# Fitting a minibinder to an Akkermansiaceae STAS domain

This site asks a binder to do two kinds of chemistry at once. Its helices present nonpolar side chains that need covering, while arginines and carboxylates close by need either a partner or access to water. The target is a STAS domain from Akkermansiaceae, and the binder is a helical protein of 82 residues. Every structure and outcome here is computed, with no experimental confirmation.

Target sequence: MVNTDSSITYHVFDRFLWVRCANRGSFVNSSILKSIADQYVDDGGRCVVVDLEICAGVDSTFMGTMAGIARRLMPLGGSLQVATPSERSRAALESLGLDALMEIDPPTAPWRGHLDELRAELHSSDIPMDMPDLDRTKHVLDAHNTLSDISPENAEQFKYVRESLEEEIKRKS

Starting binder: NKTSSRFRQILRDGRAALVFLKAERAKDPAEKKLLKELSKELQDLPDDSSAETIVSLARKYFSKFPKSTKGLTKLFDSFIDD

Here is the predicted structure of the unmutated complex.
């Protein structure tokens, strides 16, 4: 079997939600991450771990989605942690200032001694990647608005993307 | 330096998302297919790809549908102006 497509697997453990992204975290699958995390938080969950061990790269929509989840958790007393990111993925997160919103690969995390056991419990998401065109546009815009709110530097860098998406939403409505 | 290598990669990924969204609303099946292919090729480019490489790739696809992709062409051309 040749499976080169990006995938999201997950499991809700007693103390945290574990979500693993294989291959790429991008605008294609970030809505799946959001849906899983939002349901978990709706159900009273407060700790989300995003596992990037086998993720070759993350784009701005995926990172903005992670930021949105982290910001949702903050007033609830919860947190988002990133497990085992590559140096490339860690650099991308830090370049956007996300280390202020989340714990990137914390050395004292309770899950560190249990990675093989945790990863053996993960199952594929049933959530389809397809979204209506308007809903995907809003999803991508929301992620970039979240990133833009982090710093003036981010706001400037994502100006073109936000403006293009805002125009697209207005034309469809 | 607002256009460092890392920000250029992140901005390329944002543009790939915009191309994909344009493809989803395209009425012409040939246009829809080609724009989805472009979005995937943009996501697969090496991290150190130059702005010229990115824009040249995109213009190859946009030239096949010049009226409907005029906005995207302008957006990608702004990559070089930095």
């Amino acid at each position: 079997m040749v499976n080169t497509d990006s995938s999201i697997t997950y499991h809700v453990f007693d103390r945290f939600l574990w979500v693993r992204c294989a291959n790429r975290g991008s605008f294609v699958n970030s809505s799946i991450l959001k849906s899983i995390a939002d349901q978990y938080v709706d159900d009273g969950g407060r700790c989300v771990v995003v596992d990037l061990e086998i993720c070759a790269g993350v784009d701005s929509t995926f990172m903005g989605t992670m930021a949105g989840i982290a910001r949702r958790l903050m007033p609830l007393g919860g947190s988002l942690q990133v497990a085992t990111p590559s140096e490339r993925s860690r650099a991308a997160l830090e370049s956007l200032g996300l280390d202020a919103l989340m714990e990137i690969d914390p050395p004292t995390a309770p899950w560190r001694g249990h990675l093989d056991e945790l990863r053996a419990e993960l199952h594929s998401s049933d959530i389809p990647m397809d979204m209506p065109d308007l809903d995907r546009t809003k999803h991508v815009l929301d992620a970039h608005n979240t990133l833009s709110d982090i710093s003036p530097e981010n706001a400037e860098q994502f100006k073109y993307v936000r403006e293009s998406l805002e125009e697209e939403i207005k034309r469809k409505s | 330096n607002k256009t460092s290598s890392r920000f250029r990669q992140i901005l390329r990924d944002g543009r790939a998302a915009l191309v994909f969204l344009k493809a989803e609303r395209a009425k012409d099946p040939a246009e829809k297919k080609l724009l989805k292919e472009l979005s995937k090729e943009l996501q697969d480019l090496p991290d150190d790809s130059s702005a010229e490489t990115i824009v040249s790739l995109a213009r190859k696809y946009f030239s096949k549908f010049p009226k409907s992709t005029k906005g995207l062409t302008k957006l990608f051309d702004s990559f070089i102006d930095d």

The binder's first helix makes most of the contacts, with additions from helix 2, a loop and helix 4. Each candidate is made from the best design so far and compared with it.

## The middle of helix 1 and its neighbours

The thing to know about Ser39Leu is that it leaves the predicted interaction about the same. Ser39, in helix 2, only grazes target Phe27, and leucine does no more. A greasier side chain probably gains little when it buries so little.

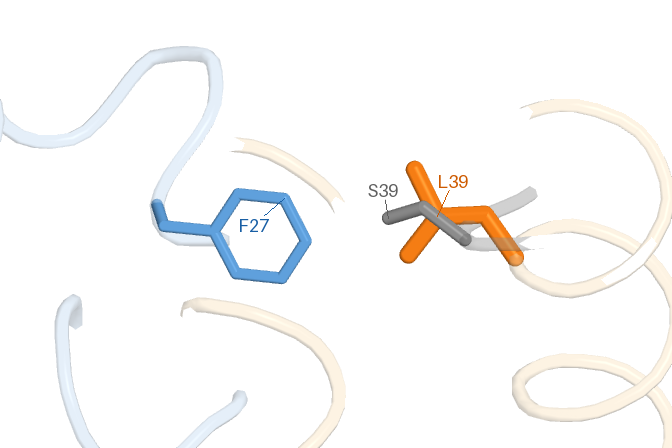
Ser39Leu beside target Phe27, with the old side chain gray, the new one orange and target residues blue. These views use one predicted model apiece and draw its polar contacts as dashes; the text goes by what most predictions agree on, which may be fewer bonds.

In our computational screen, Asp13Pro is predicted to weaken binding. Asp13 rests against target Asp59, whereas the proline variant has no reliable placement. Proline lacks the amide hydrogen that a helix needs, so it may distort helix 1.

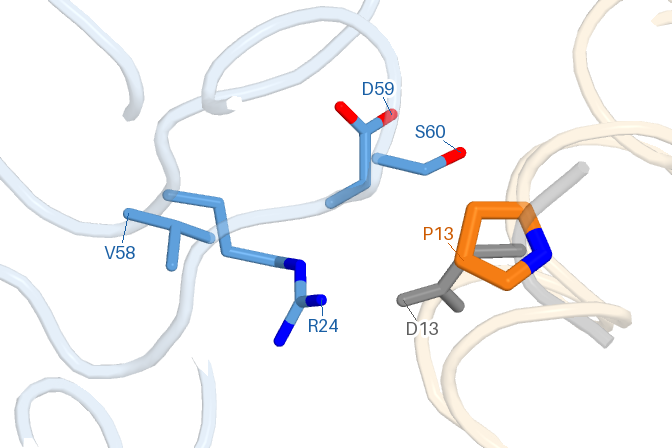
Asp13Pro with target Arg24, Val58, Asp59 and Ser60.

Variant Glu24Asp behaves as a compromised binder in the prediction. Binder Glu24, toward the far end of helix 1, forms a salt bridge with target Arg136 despite the nearby target Asp133. With aspartate, the complex cannot be placed with confidence. The charge is unchanged, so the likely cause is shorter reach or aspartate's poorer fit to a helix.

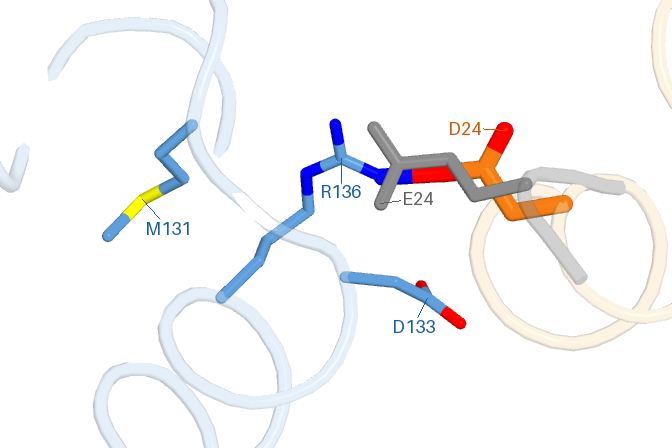
Glu24Asp with target Met131, Asp133 and Arg136.

The Ala16Asp substitution is roughly neutral for predicted affinity. Alanine just brushes target Phe27, while aspartate packs against it but brings its charge near target Asp59. The binder shifts, gaining backbone hydrogen bonds to target Ser60 and losing some packing at its own Ile10 and Leu11. These changes may cancel.

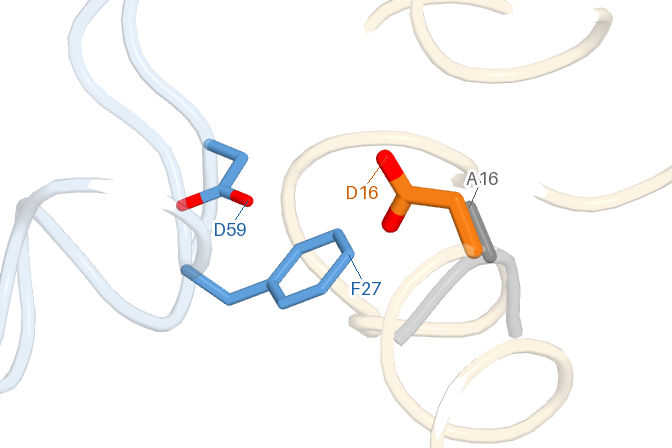
Ala16Asp with target Phe27 and Asp59.

Regarding the target, Phe20Tyr is predicted to bind about as well as the best design so far. Phe20 lies against target Phe27 and Arg136, and tyrosine keeps only the Phe27 contact. The added hydroxyl seems tolerated but finds no partner on the target.

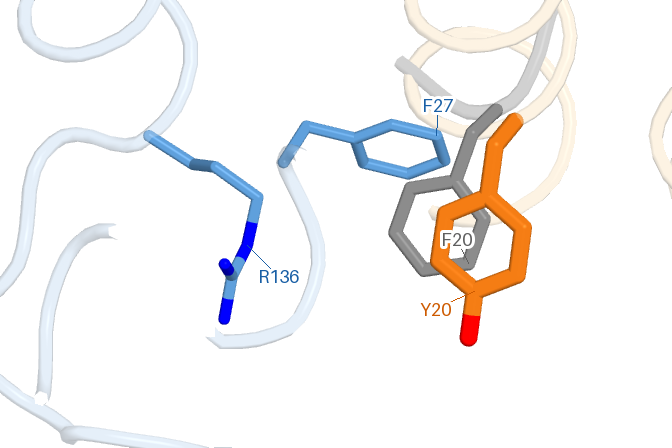
Phe20Tyr with target Phe27 and Arg136.

## Nonpolar contacts and their polar borders

The thing to know about Leu21Ile is that it strengthens the predicted interaction. Leu21, in helix 1, packs against target Arg136, Thr137 and Val140. Isoleucine keeps all three and adds target Glu168, with which binder Lys22 now forms a salt bridge. Branching nearer the backbone may seat the helix better in this setting. Ile21 is carried forward.

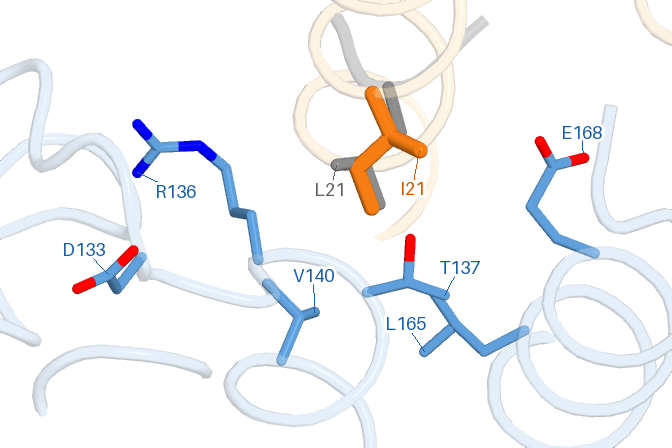
Leu21Ile with target Asp133, Arg136, Thr137, Val140, Leu165 and Glu168.

In our computational screen, Arg6Lys leaves predicted binding essentially unchanged. Arg6, early in helix 1, lies on target Ala91 and Ala92, while lysine makes no persistent contact. That packing apparently contributes little.

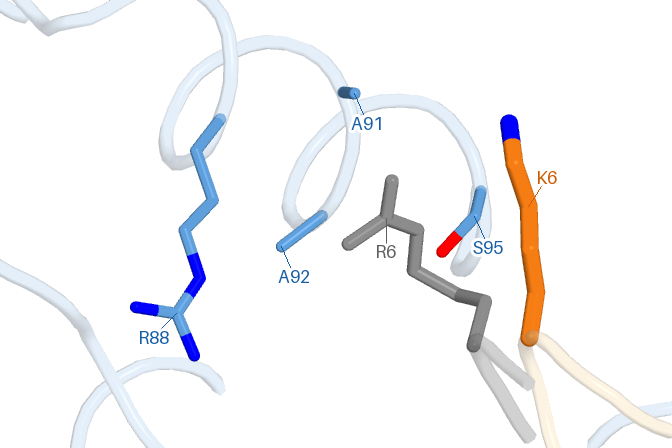
Arg6Lys with target Arg88, Ala91, Ala92 and Ser95.

Variant Gln43Met is modelled as equivalent to the best design so far. Gln43, in helix 2, touches target Phe27. Methionine keeps that contact, reaches target Asp59 and has a backbone hydrogen bond to target Arg24. Binder Arg25 meanwhile loses its hydrogen bond to target Thr137, which may offset the gains.

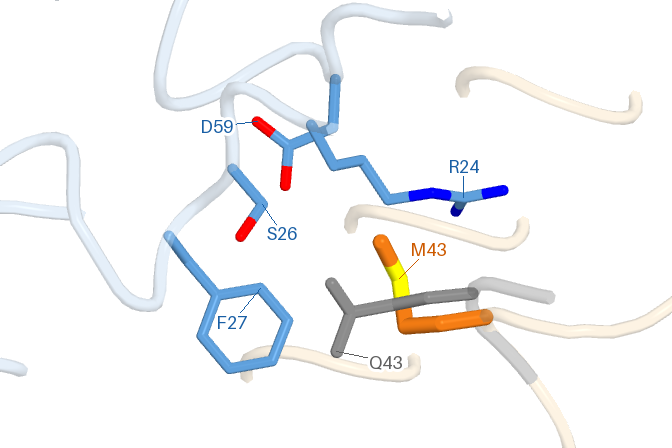
Gln43Met with target Arg24, Ser26, Phe27 and Asp59.

The Phe7Met + Gly71Ser pair greatly enhances predicted affinity. Phe7, in helix 1, contacts target Gln157, and methionine also reaches target Leu96, perhaps because a flexible chain fits where a rigid ring cannot. Position 71, in helix 4, has no lasting target contact as either residue, though binder Leu75 in that helix gains target Ser164. Either mutation could be responsible, and both are carried forward.

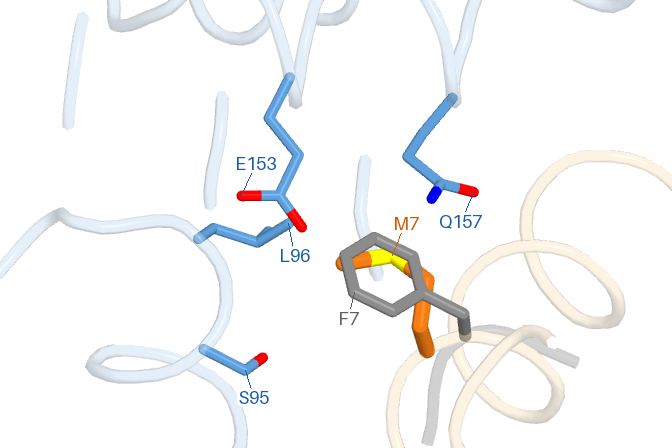
Phe7Met with target Ser95, Leu96, Glu153 and Gln157.

## Around target Arg136 and Glu168

Regarding the target, Glu24Ser + Gln43Asp is predicted to be a far worse binder than the best design so far. Serine gives up the salt bridge to target Arg136 and touches target Asp133 instead. Asp43 turns a hydrogen bond with target Arg24 into a salt bridge. Losing the glutamate is a plausible cause, but the two effects cannot be separated.

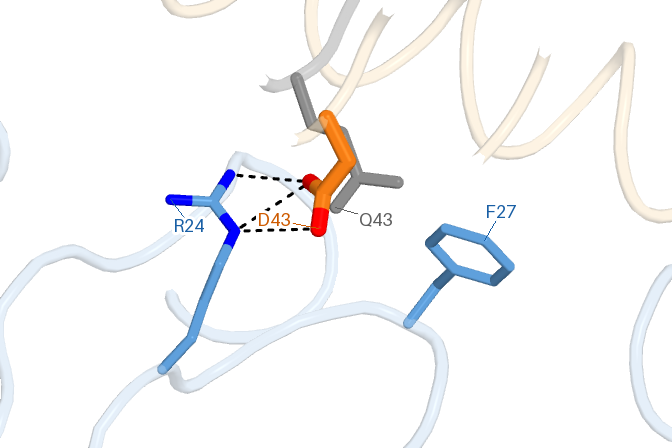
Gln43Asp with target Arg24 and Phe27.

The thing to know about Thr3His + Glu24Trp is that it sharply weakens the predicted interaction. Position 3, in the opening loop, only skims target Gln157 before and after. Tryptophan lies against target Asp133 and Arg136 but cannot form a salt bridge, and binder Phe20 loses its hold on Arg136. Bulk seems a poor replacement for charge, although His3 may contribute.

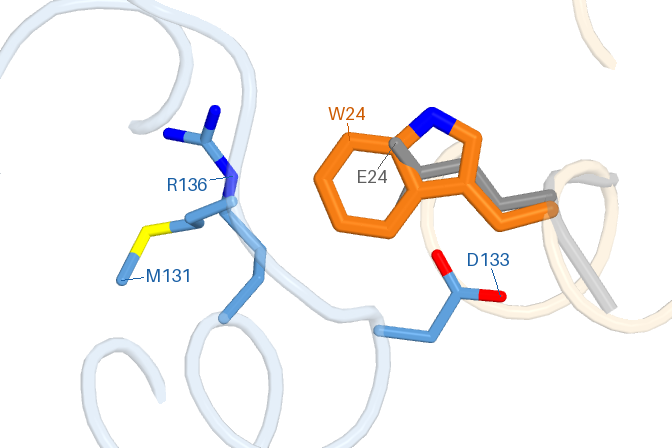
Glu24Trp with target Met131, Asp133 and Arg136.

In our computational screen, the reversion Ile21Leu is predicted to weaken binding greatly. Isoleucine packs against target Arg136, Thr137 and Val140, whereas leucine now keeps only Arg136. Binder Leu18 and Phe20 also lose contacts with target Ser164 and Arg136, respectively, which suggests that this stretch of helix sits less snugly.

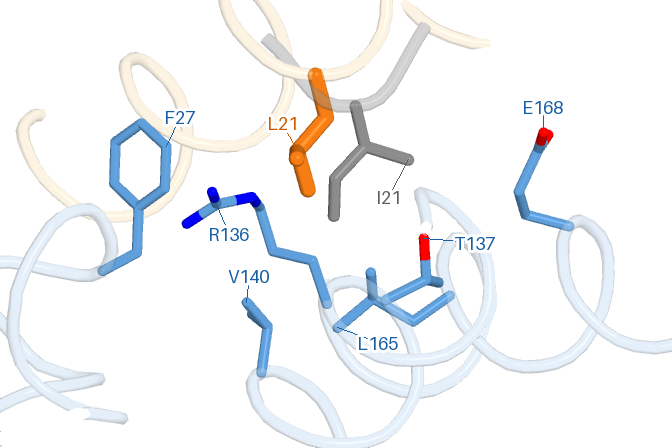
Ile21Leu with target Phe27, Arg136, Thr137, Val140, Leu165 and Glu168.

Variant Lys22Leu + Glu24Lys behaves as a badly compromised binder in the prediction. Leu22 still touches target Glu168 but loses the salt bridge, while shedding a like-charge encounter with target Arg171. Lys24 pairs with target Asp133 in place of Arg136. Two salt bridges are traded for one, and the loss cannot be assigned to either mutation alone.

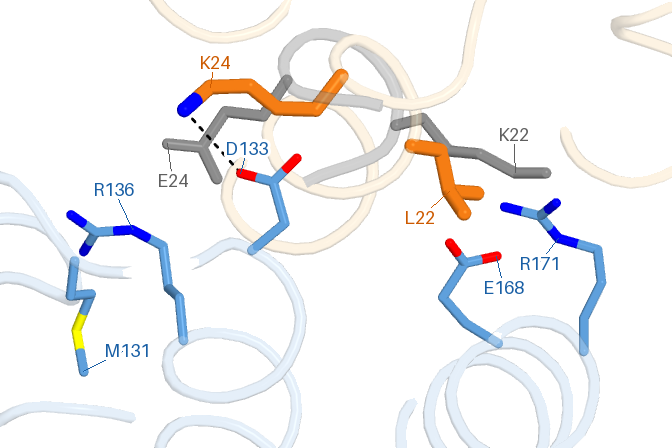
Lys22Leu + Glu24Lys with target Met131, Asp133, Arg136, Glu168 and Arg171.

## Along the binding face of helix 1

The Gly14Ala substitution enhances predicted affinity. Gly14 is only marginally in contact with target Ser60, His144 and Val161, while alanine packs against Val161. The methyl group probably fills a small gap, and alanine also favors a helix more than glycine does. Ala14 is carried forward.

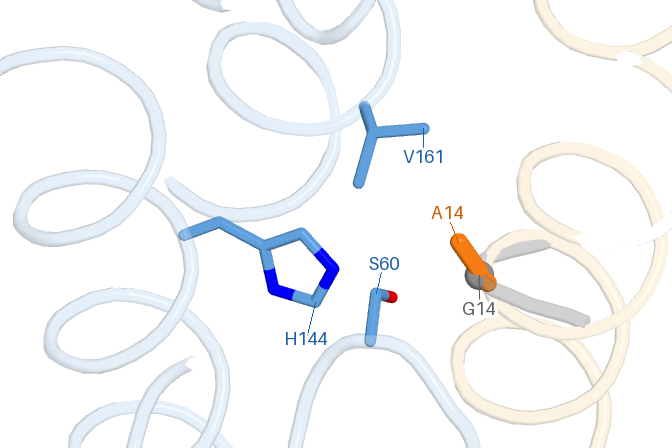
Gly14Ala with target Ser60, His144 and Val161.

Regarding the target, Ile21Leu, now made alongside Ala14, is predicted to bind about as well as the best design so far. Isoleucine contacts target Thr137, Val140 and Glu168, and leucine contacts Arg136 and Val140. Leucine's retention of Val140 this time may soften the change. Isoleucine's advantage thus appears to depend on its surroundings, and it stays in place.

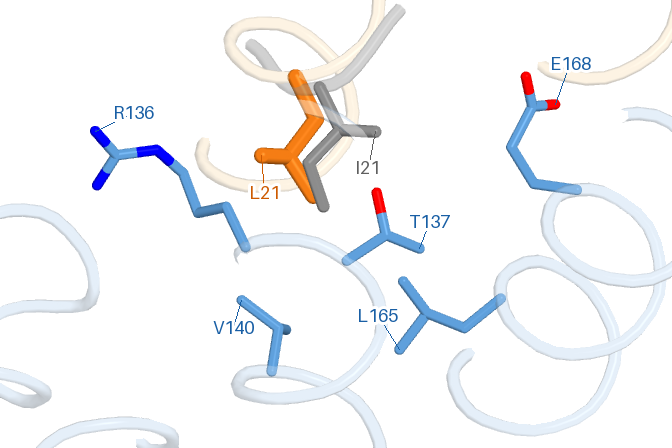
Ile21Leu with target Arg136, Thr137, Val140, Leu165 and Glu168.

The thing to know about Leu11Phe + Glu24Trp is that it greatly weakens the predicted interaction. Phe11 touches target Gln157 and Phe158 just as leucine does, though binder Met7 and Ile10 lose contact with target Leu96 and Ala92, respectively. Trp24 leaves target Arg136 for Asp133. The missing salt bridge is again a suspect, but the larger ring at position 11 may also unsettle the packing.

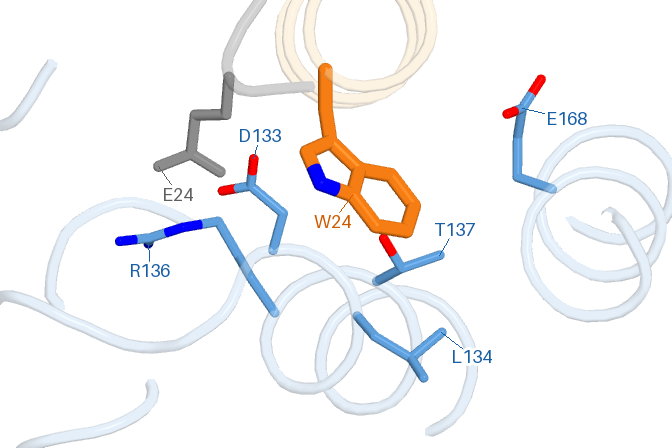
Glu24Trp with target Asp133, Leu134, Arg136, Thr137 and Glu168.

In our computational screen, Arg6Ile + Ser78Thr is predicted to weaken binding. Isoleucine removes a positive charge near target Arg88 and adds target Ala91 to the existing Ala92 contact. Threonine, in helix 4, rests on target Tyr160 as serine does. These local changes do not explain the decline. Farther off, binder Lys22 loses packing with target Glu168, and binder Leu75 with target Ser164.

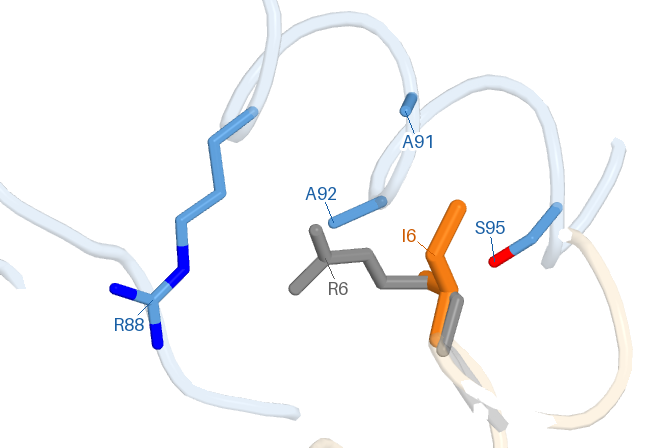
Arg6Ile with target Arg88, Ala91, Ala92 and Ser95.

## What the target wants

The best design overall carries Phe7Met + Gly14Ala + Leu21Ile + Gly71Ser. It is predicted to bind far better than the starting design, with a confidently modelled interface.

Final binder: NKTSSRMRQILRDARAALVFIKAERAKDPAEKKLLKELSKELQDLPDDSSAETIVSLARKYFSKFPKSTKSLTKLFDSFIDD

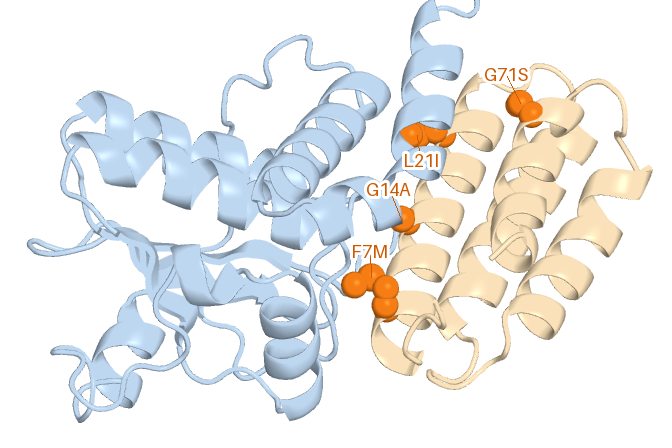
The final complex, with the target pale blue, the binder pale orange and the side chains that differ from the start as orange spheres.

The predictions favor a nonpolar stripe along binder helix 1. Met7, Ile10 and Leu11 cover the region around target Leu96, Gln157 and Phe158, although Met7 is tested only together with Ser71. A small alanine suits position 14 against target Val161. Binder Ala17 and an aromatic ring at 20 meet target Phe27, and binder Leu18 lies on target Leu165. At position 21, against target Thr137 and Val140, isoleucine matches or beats leucine. Leu75 and Ser78 in helix 4 add contact with target Tyr160.

Around that stripe, the predictions favor complementary charges. The best-supported case is binder Glu24 with target Arg136, since every candidate that replaces this glutamate fares worse, though only aspartate is tested alone. Binder Lys22 and Arg25 pair with target Glu168, and binder Asp13 and Asp47 with target Arg24 and Arg88, respectively, but the individual worth of these bridges is unresolved.

The predictions argue against proline at binder position 13 and against shortening, neutralizing or reversing the charged side chain at 24. They show no benefit from greasier residues at binder positions 39 and 43, so added hydrophobicity seems useful only where the target offers a surface that fits it.